Side-chain swaps in an antibody Fv against a putative viral peptidase

The target is a putative peptidase from a viral metagenome, possibly a single domain of it. The site is a helical surface, with neighbouring loops, that mixes hydrophobic side chains with arginines.

Target: MSLKREEFACKGKDCCGGQVILDSIFFAMLSRARVMADVPFVINSGYRCPKHNFKEGSTSLNHVSGRAADIKAEDNYTRGRILFGLYRTGFTRVGISKEKGFIHCDTMDEMESCWLY

Starting Fv: VH: DVQLQESGPSLVKPSQTLSLTCSVTGDSVIINAWSWIRKFPGNRLEYMGYVNFRGRTYYNPSLKSRISITRDTSKNQYYLDLNSVTTEDTATYYCANDYEYYWGQGTLVTVSA VL: DIVLTQSPATLSVTPGNSVSLSCRASQSVVYNFHWYQQKSHESPRLLIKATSTRMSGIPSRFSGSGSGTDFTLSINSVETEDFGMYFCQQEGFISITFGGGTKLEIK

Folding the sequences together gives this model.
């Protein structure tokens, strides 16, 4: 299934009413990563408006820029497939949370970084 | 729909540089990765390399310092330069979209004295 | 690099019969494995991606299977338009290689 922009809408309650700000290059890259990975990308978090981002306790603006997404990854196979797709398409910034079951990716800069939450 | 068309010389002399152009219509070269593949006489296919969203390249190690892939986003084109060719570089050259698997028609390049 | 060995090199078949094309890898293929068809005077066409995912517009008589080092393209009830070359491909992070091809021809 191809990704749709609506899947990246802010999921906060009592904030922006589901606004979508999504960088076109980021969206194209993530859509191609999904094709390469050949598994569903369930978008746990895409765009976060500033109010929702603060409420989530985030100290970064990655999701506020529309250049970041958190993808559901709850098992080793799915995590491996998503990582392959992301790196193969050119993502250089990836964060992994085993505890919360997601992979974060963003195009905030070109420096390579992989972190654990 | 996306269309890719190769263009360039059909005959190149040994030791020269083979230069090909891929013209892309129906999509922007910025939003995809674009590759070159060649098919030798005898039907062997070789993946040569790509240029991606960020302008970064991957090159097949067998081609090492001989290959260069570049793009011109204002012309919606990307290019192959293969230096120091020999008769063993005679092949049909294809440009291709890496993620949606569209291929151009291919262009035969013969390397001969 | 991962070497893909396709067999047989040539497969002669009467239309209506079924065939299987084999591709064996020199190392386990972990990421993606694809099958292409190339008819005379045409560009390669992707038939099957990711081992078994049939591309849009590809007839259901084509199917892919396999894992690790052994992969198979099956064509049930071959039709006259199926004759041509078939290539396997593996696609990893930095290694992208093709098999040597199987020619499917009329018996």

Numbering is sequential along each chain. Binder residues are marked VH or VL, and unmarked ones belong to the target. All structures and outcomes here are computed, with no experimental confirmation. Each candidate is made from, and compared with, the best design so far, called the incumbent.

1. With lysine in place of VH Arg54, in CDR-H2, the binder's predicted hold is weaker. The arginine brushes Met29, Thr92 and the loop around Asp109, whereas lysine grazes only Thr92, and VH Phe53 slips off Ala28 and Arg32. Arginine's reach and broad guanidinium group may matter more than charge alone. The starting design stays.

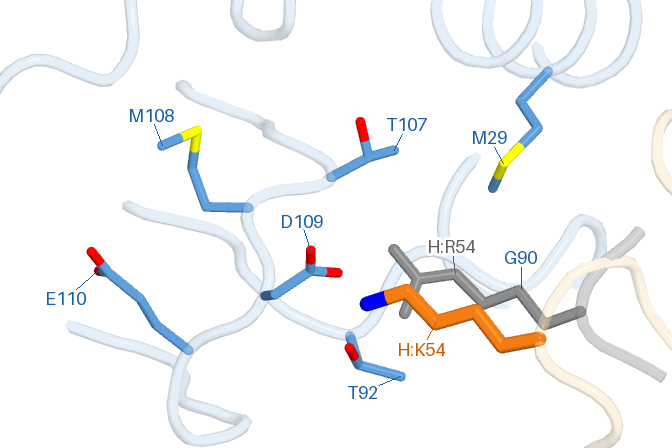
Lysine in place of VH Arg54 near Met29, Thr92 and Asp109, with the old side chain gray, the new one orange and target residues blue. In every panel, a dashed line is a polar contact in that particular model; the text goes by what most predictions agree on, which may be fewer bonds.

2. Histidine in place of both VH Phe53 and VL Tyr31 is a large predicted loss for binding. The phenylalanine lies against Ala28, Met29 and Arg32, while the CDR-L1 tyrosine rests on Phe84 and hydrogen-bonds to Arg81 through its backbone. Smaller, more polar rings may suit these patches poorly, but the candidate has no reliable pose to inspect.

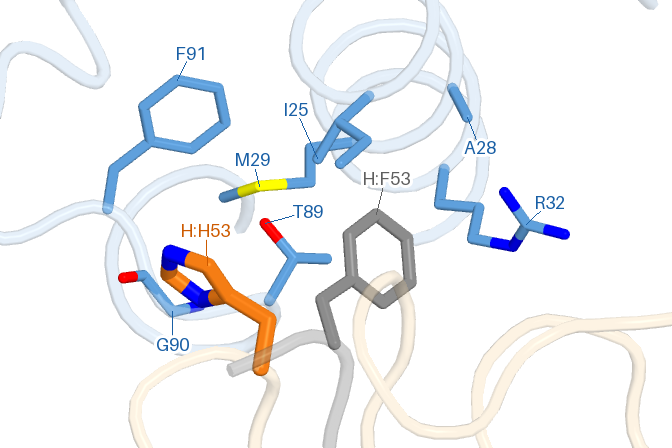
Histidine in place of VH Phe53, near Ala28, Met29 and Arg32.

3. The candidate with lysine in place of VH Glu100, in CDR-H3, behaves in the model much like the incumbent, which stays. A salt bridge to Arg32 gives way to a positive charge near Arg88. VH Tyr99 gains Val35 but loses its hydrogen bond to the Arg88 backbone. Tolerance of a charge reversal suggests the bridge contributes little.

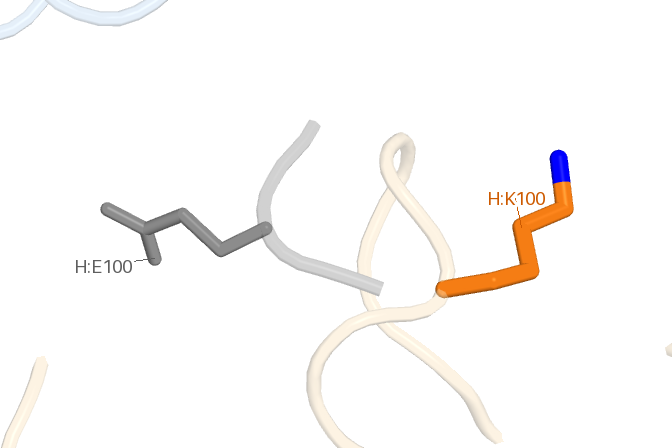
Lysine in place of VH Glu100, with the old binder overlaid on the new pose and no target residue near enough to draw.

4. With leucine in place of VH Ile31 and phenylalanine in place of VH Tyr99, the modelled hold is stronger. In CDR-H1, leucine settles against Ser24, Ile25 and Ala28, where isoleucine makes only glancing contact. Phenylalanine keeps Arg32, Met36 and Thr89, and trades the hydrogen bond to Arg88 for packing. Better nonpolar fit may outweigh the VL contacts lost at Asp38, though the credit cannot be divided. Both swaps carry forward.

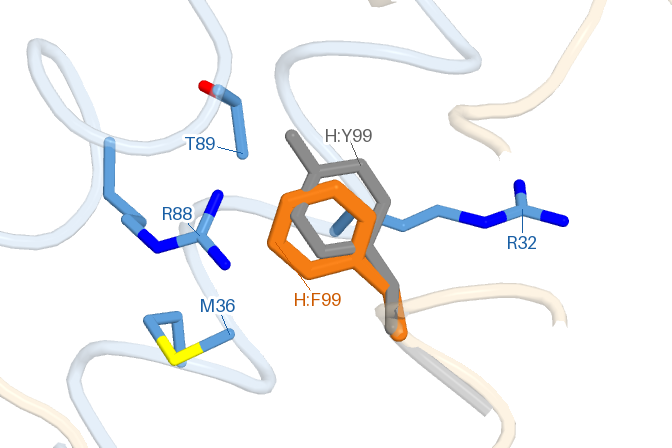
Phenylalanine in place of VH Tyr99, among Arg32, Met36, Arg88 and Thr89.

5. Valine in place of VH Phe53, with tyrosine in place of VL Gly92, is a steep loss for predicted binding. Valine may be too short to cover Ala28, Met29, Arg32 and Thr89, and tyrosine may crowd the spot where glycine skims Phe84 and Arg88. Without a trustworthy pose, both ideas remain guesses.

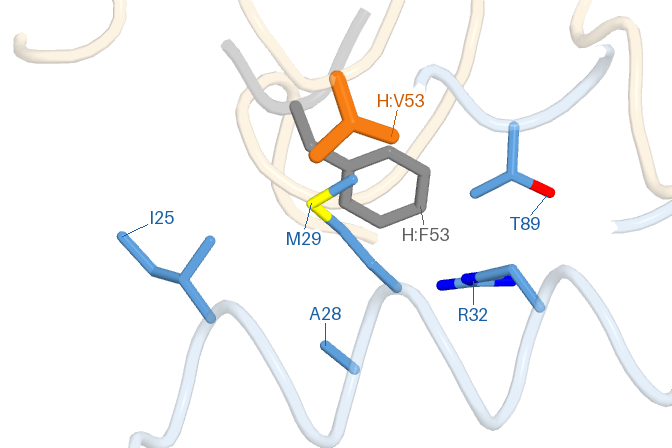
Valine in place of VH Phe53, near Ala28, Met29, Arg32 and Thr89.

6. The candidate with isoleucine in place of VL Phe93, in CDR-L3, is predicted to be an improved binder and becomes the incumbent. Both side chains press on Phe84 and Tyr87. VL Asn32 now reaches Phe84 too, while VL Glu91 leaves Met36. A compact, branched side chain may let the VL loops sit more snugly against these rings.

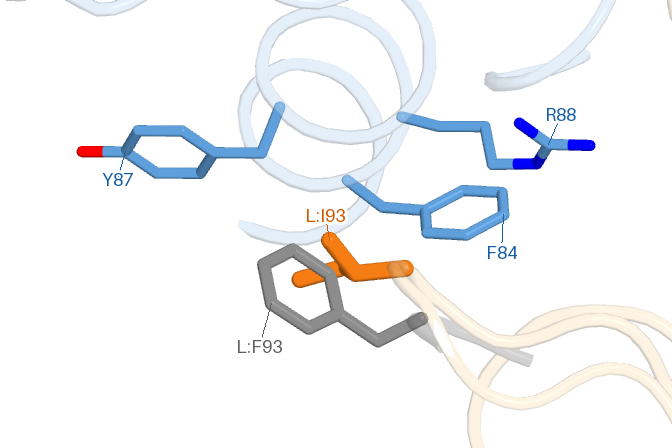
Isoleucine in place of VL Phe93, beside Phe84, Tyr87 and Arg88.

7. With leucine in place of VH Phe99 and isoleucine in place of VH Glu100, the computed hold is stronger, and both swaps are kept. Leucine retains Arg32 and Met36, leaving Arg88 and Thr89 for Val35. Isoleucine has no stable contact, so the glutamate's salt bridge goes. Arg32 instead engages VH Asn32 and VH Asp98, which gives up its bridge to Arg88, and VH Arg56 pairs with Glu110. This rearrangement may underlie the gain.

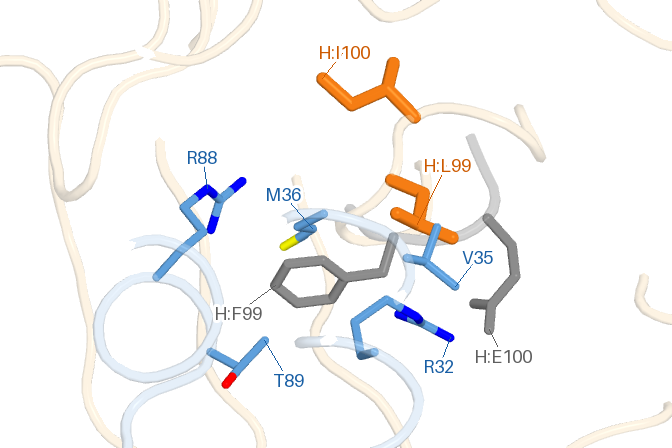
Leucine in place of VH Phe99 and isoleucine in place of VH Glu100, with Arg32, Val35, Met36 and Arg88.

8. Leucine in place of VH Ala33, with phenylalanine in place of VL Tyr31, is a large modelled loss. Leucine only grazes Arg88 and Thr89, where alanine has no steady contact, and phenylalanine preserves the tyrosine's contacts. VH Asn32 loses its hydrogen bond to Arg32 and VH Asp98 its packing there. Added bulk may disturb that cluster, but either swap could be responsible.

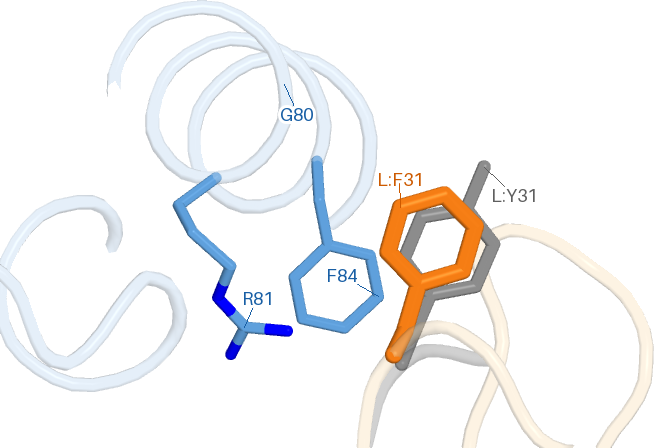
Phenylalanine in place of VL Tyr31, beside Arg81 and Phe84.

9. The candidate with phenylalanine in place of both VH Leu99 and VL Tyr31 behaves as a badly compromised binder in the prediction. The VH ring keeps Val35 and Met36 but misses Arg32, while the VL ring still meets Arg81 and Phe84. Contacts with Asp38 return. These modest shifts do not explain so large a drop.

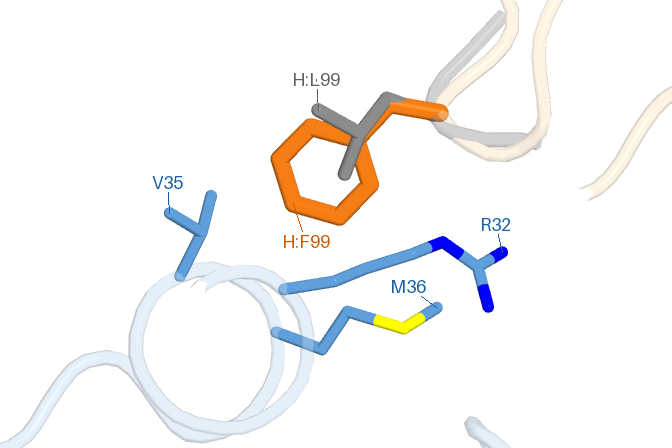
Phenylalanine in place of VH Leu99, near Arg32, Val35 and Met36.

10. With isoleucine in place of VH Phe53 and histidine in place of VL Tyr31, the predicted hold is far weaker. Isoleucine keeps the ring's partners and adds Ile25, and histidine keeps Arg81 and Phe84. However, VL Glu91 comes away from Phe84 and VL Ile93 from Tyr87, hinting that CDR-L3 is less well seated.

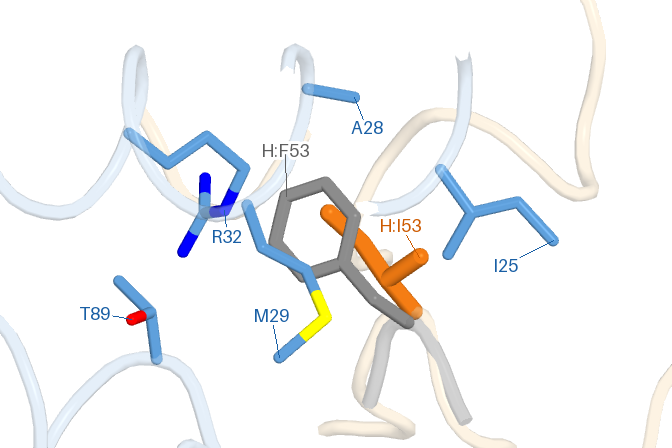
Isoleucine in place of VH Phe53, against Ile25, Ala28, Met29 and Arg32.

11. Alanine in place of VH Asn52, with asparagine in place of VL Ile93, is a major loss for computed binding. The CDR-H2 asparagine merely skirts Thr89 and Gly90, whereas the isoleucine lies against Phe84 and Tyr87. Neither replacement makes steady contact. Lost hydrophobic packing is a plausible cause, although VH Arg54 also leaves Met29 as its loop shifts.

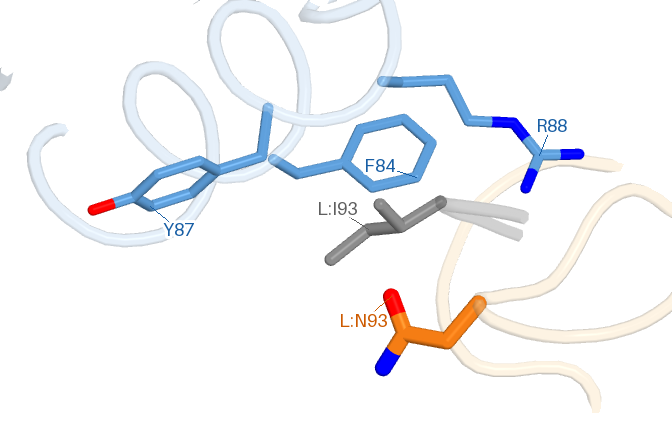
Asparagine in place of VL Ile93, near Phe84 and Tyr87.

12. The candidate with asparagine in place of VH Leu31 and leucine in place of VL Ile93 is modelled as a poorer binder. Firm packing on Ser24 and Ile25 dwindles to a light touch on Ile25 and Ala28. The new VL leucine keeps Phe84 but misses Tyr87. Both swaps thin the nonpolar contact, so both may contribute.

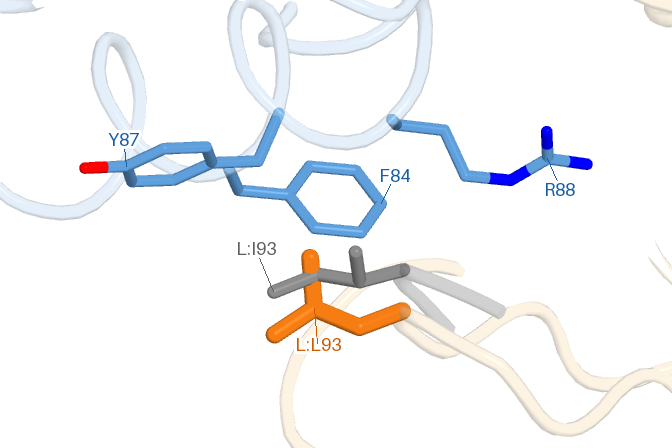
Leucine in place of VL Ile93, near Phe84 and Tyr87.

13. With glutamate in place of VL Asn32, in CDR-L1, the expected hold is weaker. Glutamate forms a salt bridge with Arg81 and stays on Phe84, but loses asparagine's hydrogen bond to the Met36 backbone. CDR-L3 also sheds contacts with Phe84 and Arg88. Asparagine's amide can both donate and accept hydrogen bonds, which seems more useful here than a charge.

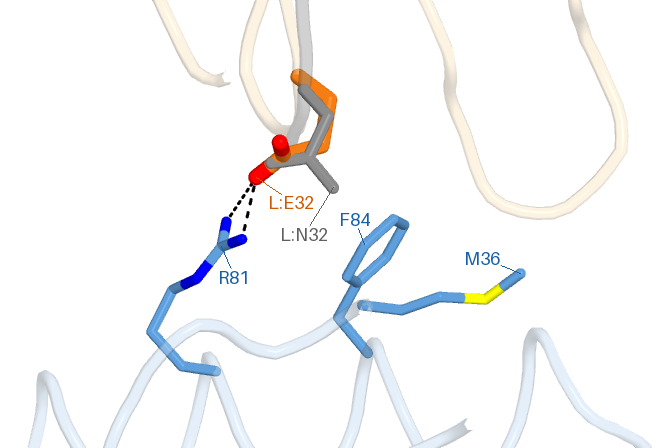
Glutamate in place of VL Asn32, among Met36, Arg81 and Phe84.

14. Phenylalanine in place of both VH Leu31 and VH Leu99 is a predicted loss for binding. The CDR-H1 ring keeps Ser24 and Ile25 and adds Ala28. The CDR-H3 ring leaves Arg32 and Val35 for Arg88 and Thr89, and VH Asp98 loses Met36. The extra bulk may unsettle CDR-H3, though neither swap is isolated.

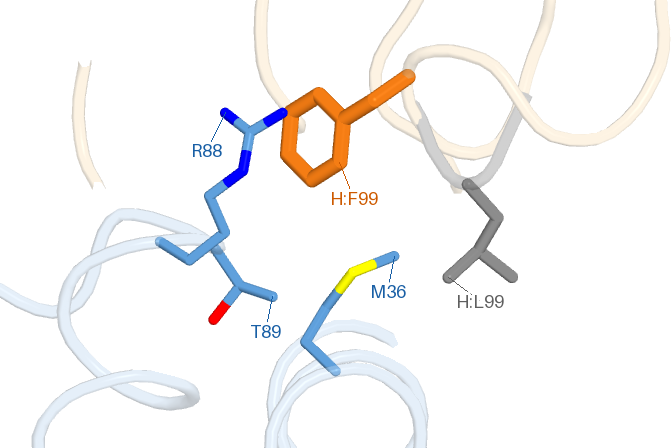
Phenylalanine in place of VH Leu99, near Met36, Arg88 and Thr89, with the old binder overlaid on the new pose.

15. The candidate with arginine in place of VH Asp98 and leucine in place of VL Ile93 behaves as a far poorer binder in the model. The aspartate forms a salt bridge with Arg32 and touches Met36, and the isoleucine covers Phe84 and Tyr87. Repulsion from Arg32 is a natural suspect, but no dependable pose emerges to support it.

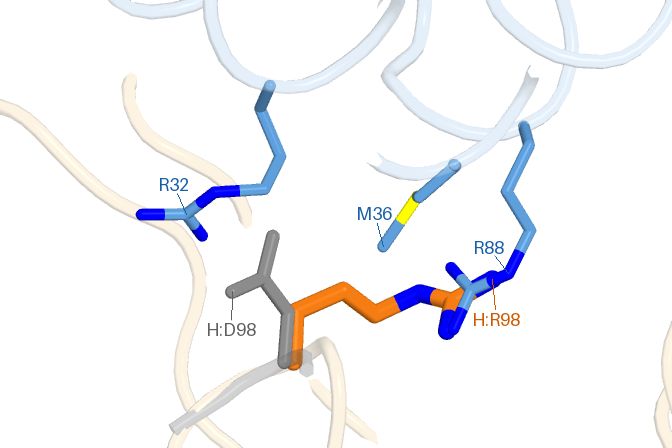
Arginine in place of VH Asp98, near Arg32, Met36 and Arg88, with the candidate overlaid on the earlier design's pose.

16. With phenylalanine in place of VH Leu99, the predicted hold is weaker. The ring meets the same Arg32, Val35 and Met36, but VH Arg54 and VH Arg56 lose contacts around Asp109 and Glu110. Its bulk may shift the whole pose. The drop is smaller than in candidate 9, suggesting that removing the VL Tyr31 hydroxyl adds a cost there.

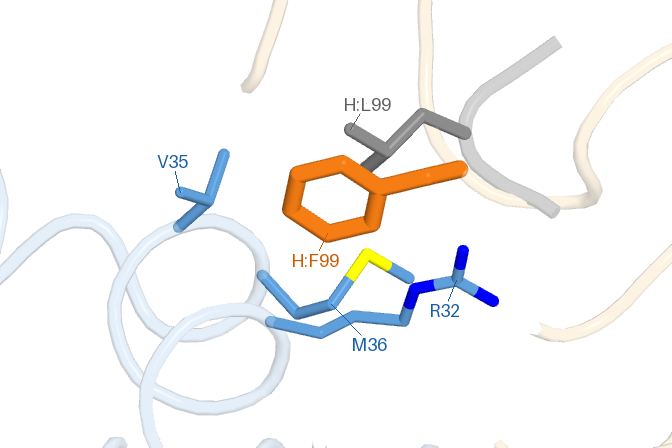
Phenylalanine in place of VH Leu99, against Arg32, Val35 and Met36.

The best design is candidate 7, carrying VH Leu31, VH Leu99, VH Ile100 and VL Ile93. It is predicted to bind far better than the start, with a confidently modelled interface.

Final Fv: VH: DVQLQESGPSLVKPSQTLSLTCSVTGDSVILNAWSWIRKFPGNRLEYMGYVNFRGRTYYNPSLKSRISITRDTSKNQYYLDLNSVTTEDTATYYCANDLIYYWGQGTLVTVSA VL: DIVLTQSPATLSVTPGNSVSLSCRASQSVVYNFHWYQQKSHESPRLLIKATSTRMSGIPSRFSGSGSGTDFTLSINSVETEDFGMYFCQQEGIISITFGGGTKLEIK

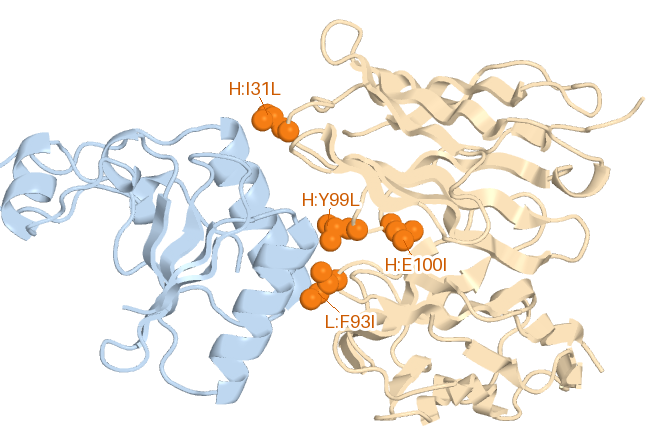
The final complex, with the target pale blue, the binder pale orange and the changed side chains as orange spheres.

Against this target, the predictions favor moderately sized aliphatic side chains: VH Leu99 on Arg32, Val35 and Met36, VL Ile93 on Phe84 and Tyr87, and, less certainly, VH Leu31 on Ser24 and Ile25. They also favor keeping VH Phe53 over Ala28 and Met29, and VL Tyr31 on Phe84, although these are only ever changed alongside other residues.

The favored polar contacts are VH Asp98 and VH Asn32 with Arg32, VL Glu91 with Arg88, the VH arginines at 54 and 56 with Glu110, and a neutral VL Asn32 linking Met36 and Arg81. Salt bridges from VH position 100 or to Asp38 appear dispensable. The predictions argue against lysine at VH position 54, glutamate at VL position 32, and phenylalanine at VH position 99 or VL position 93. More tentatively, they discourage polar residues on the hydrophobic patches and a positive charge at VH position 98.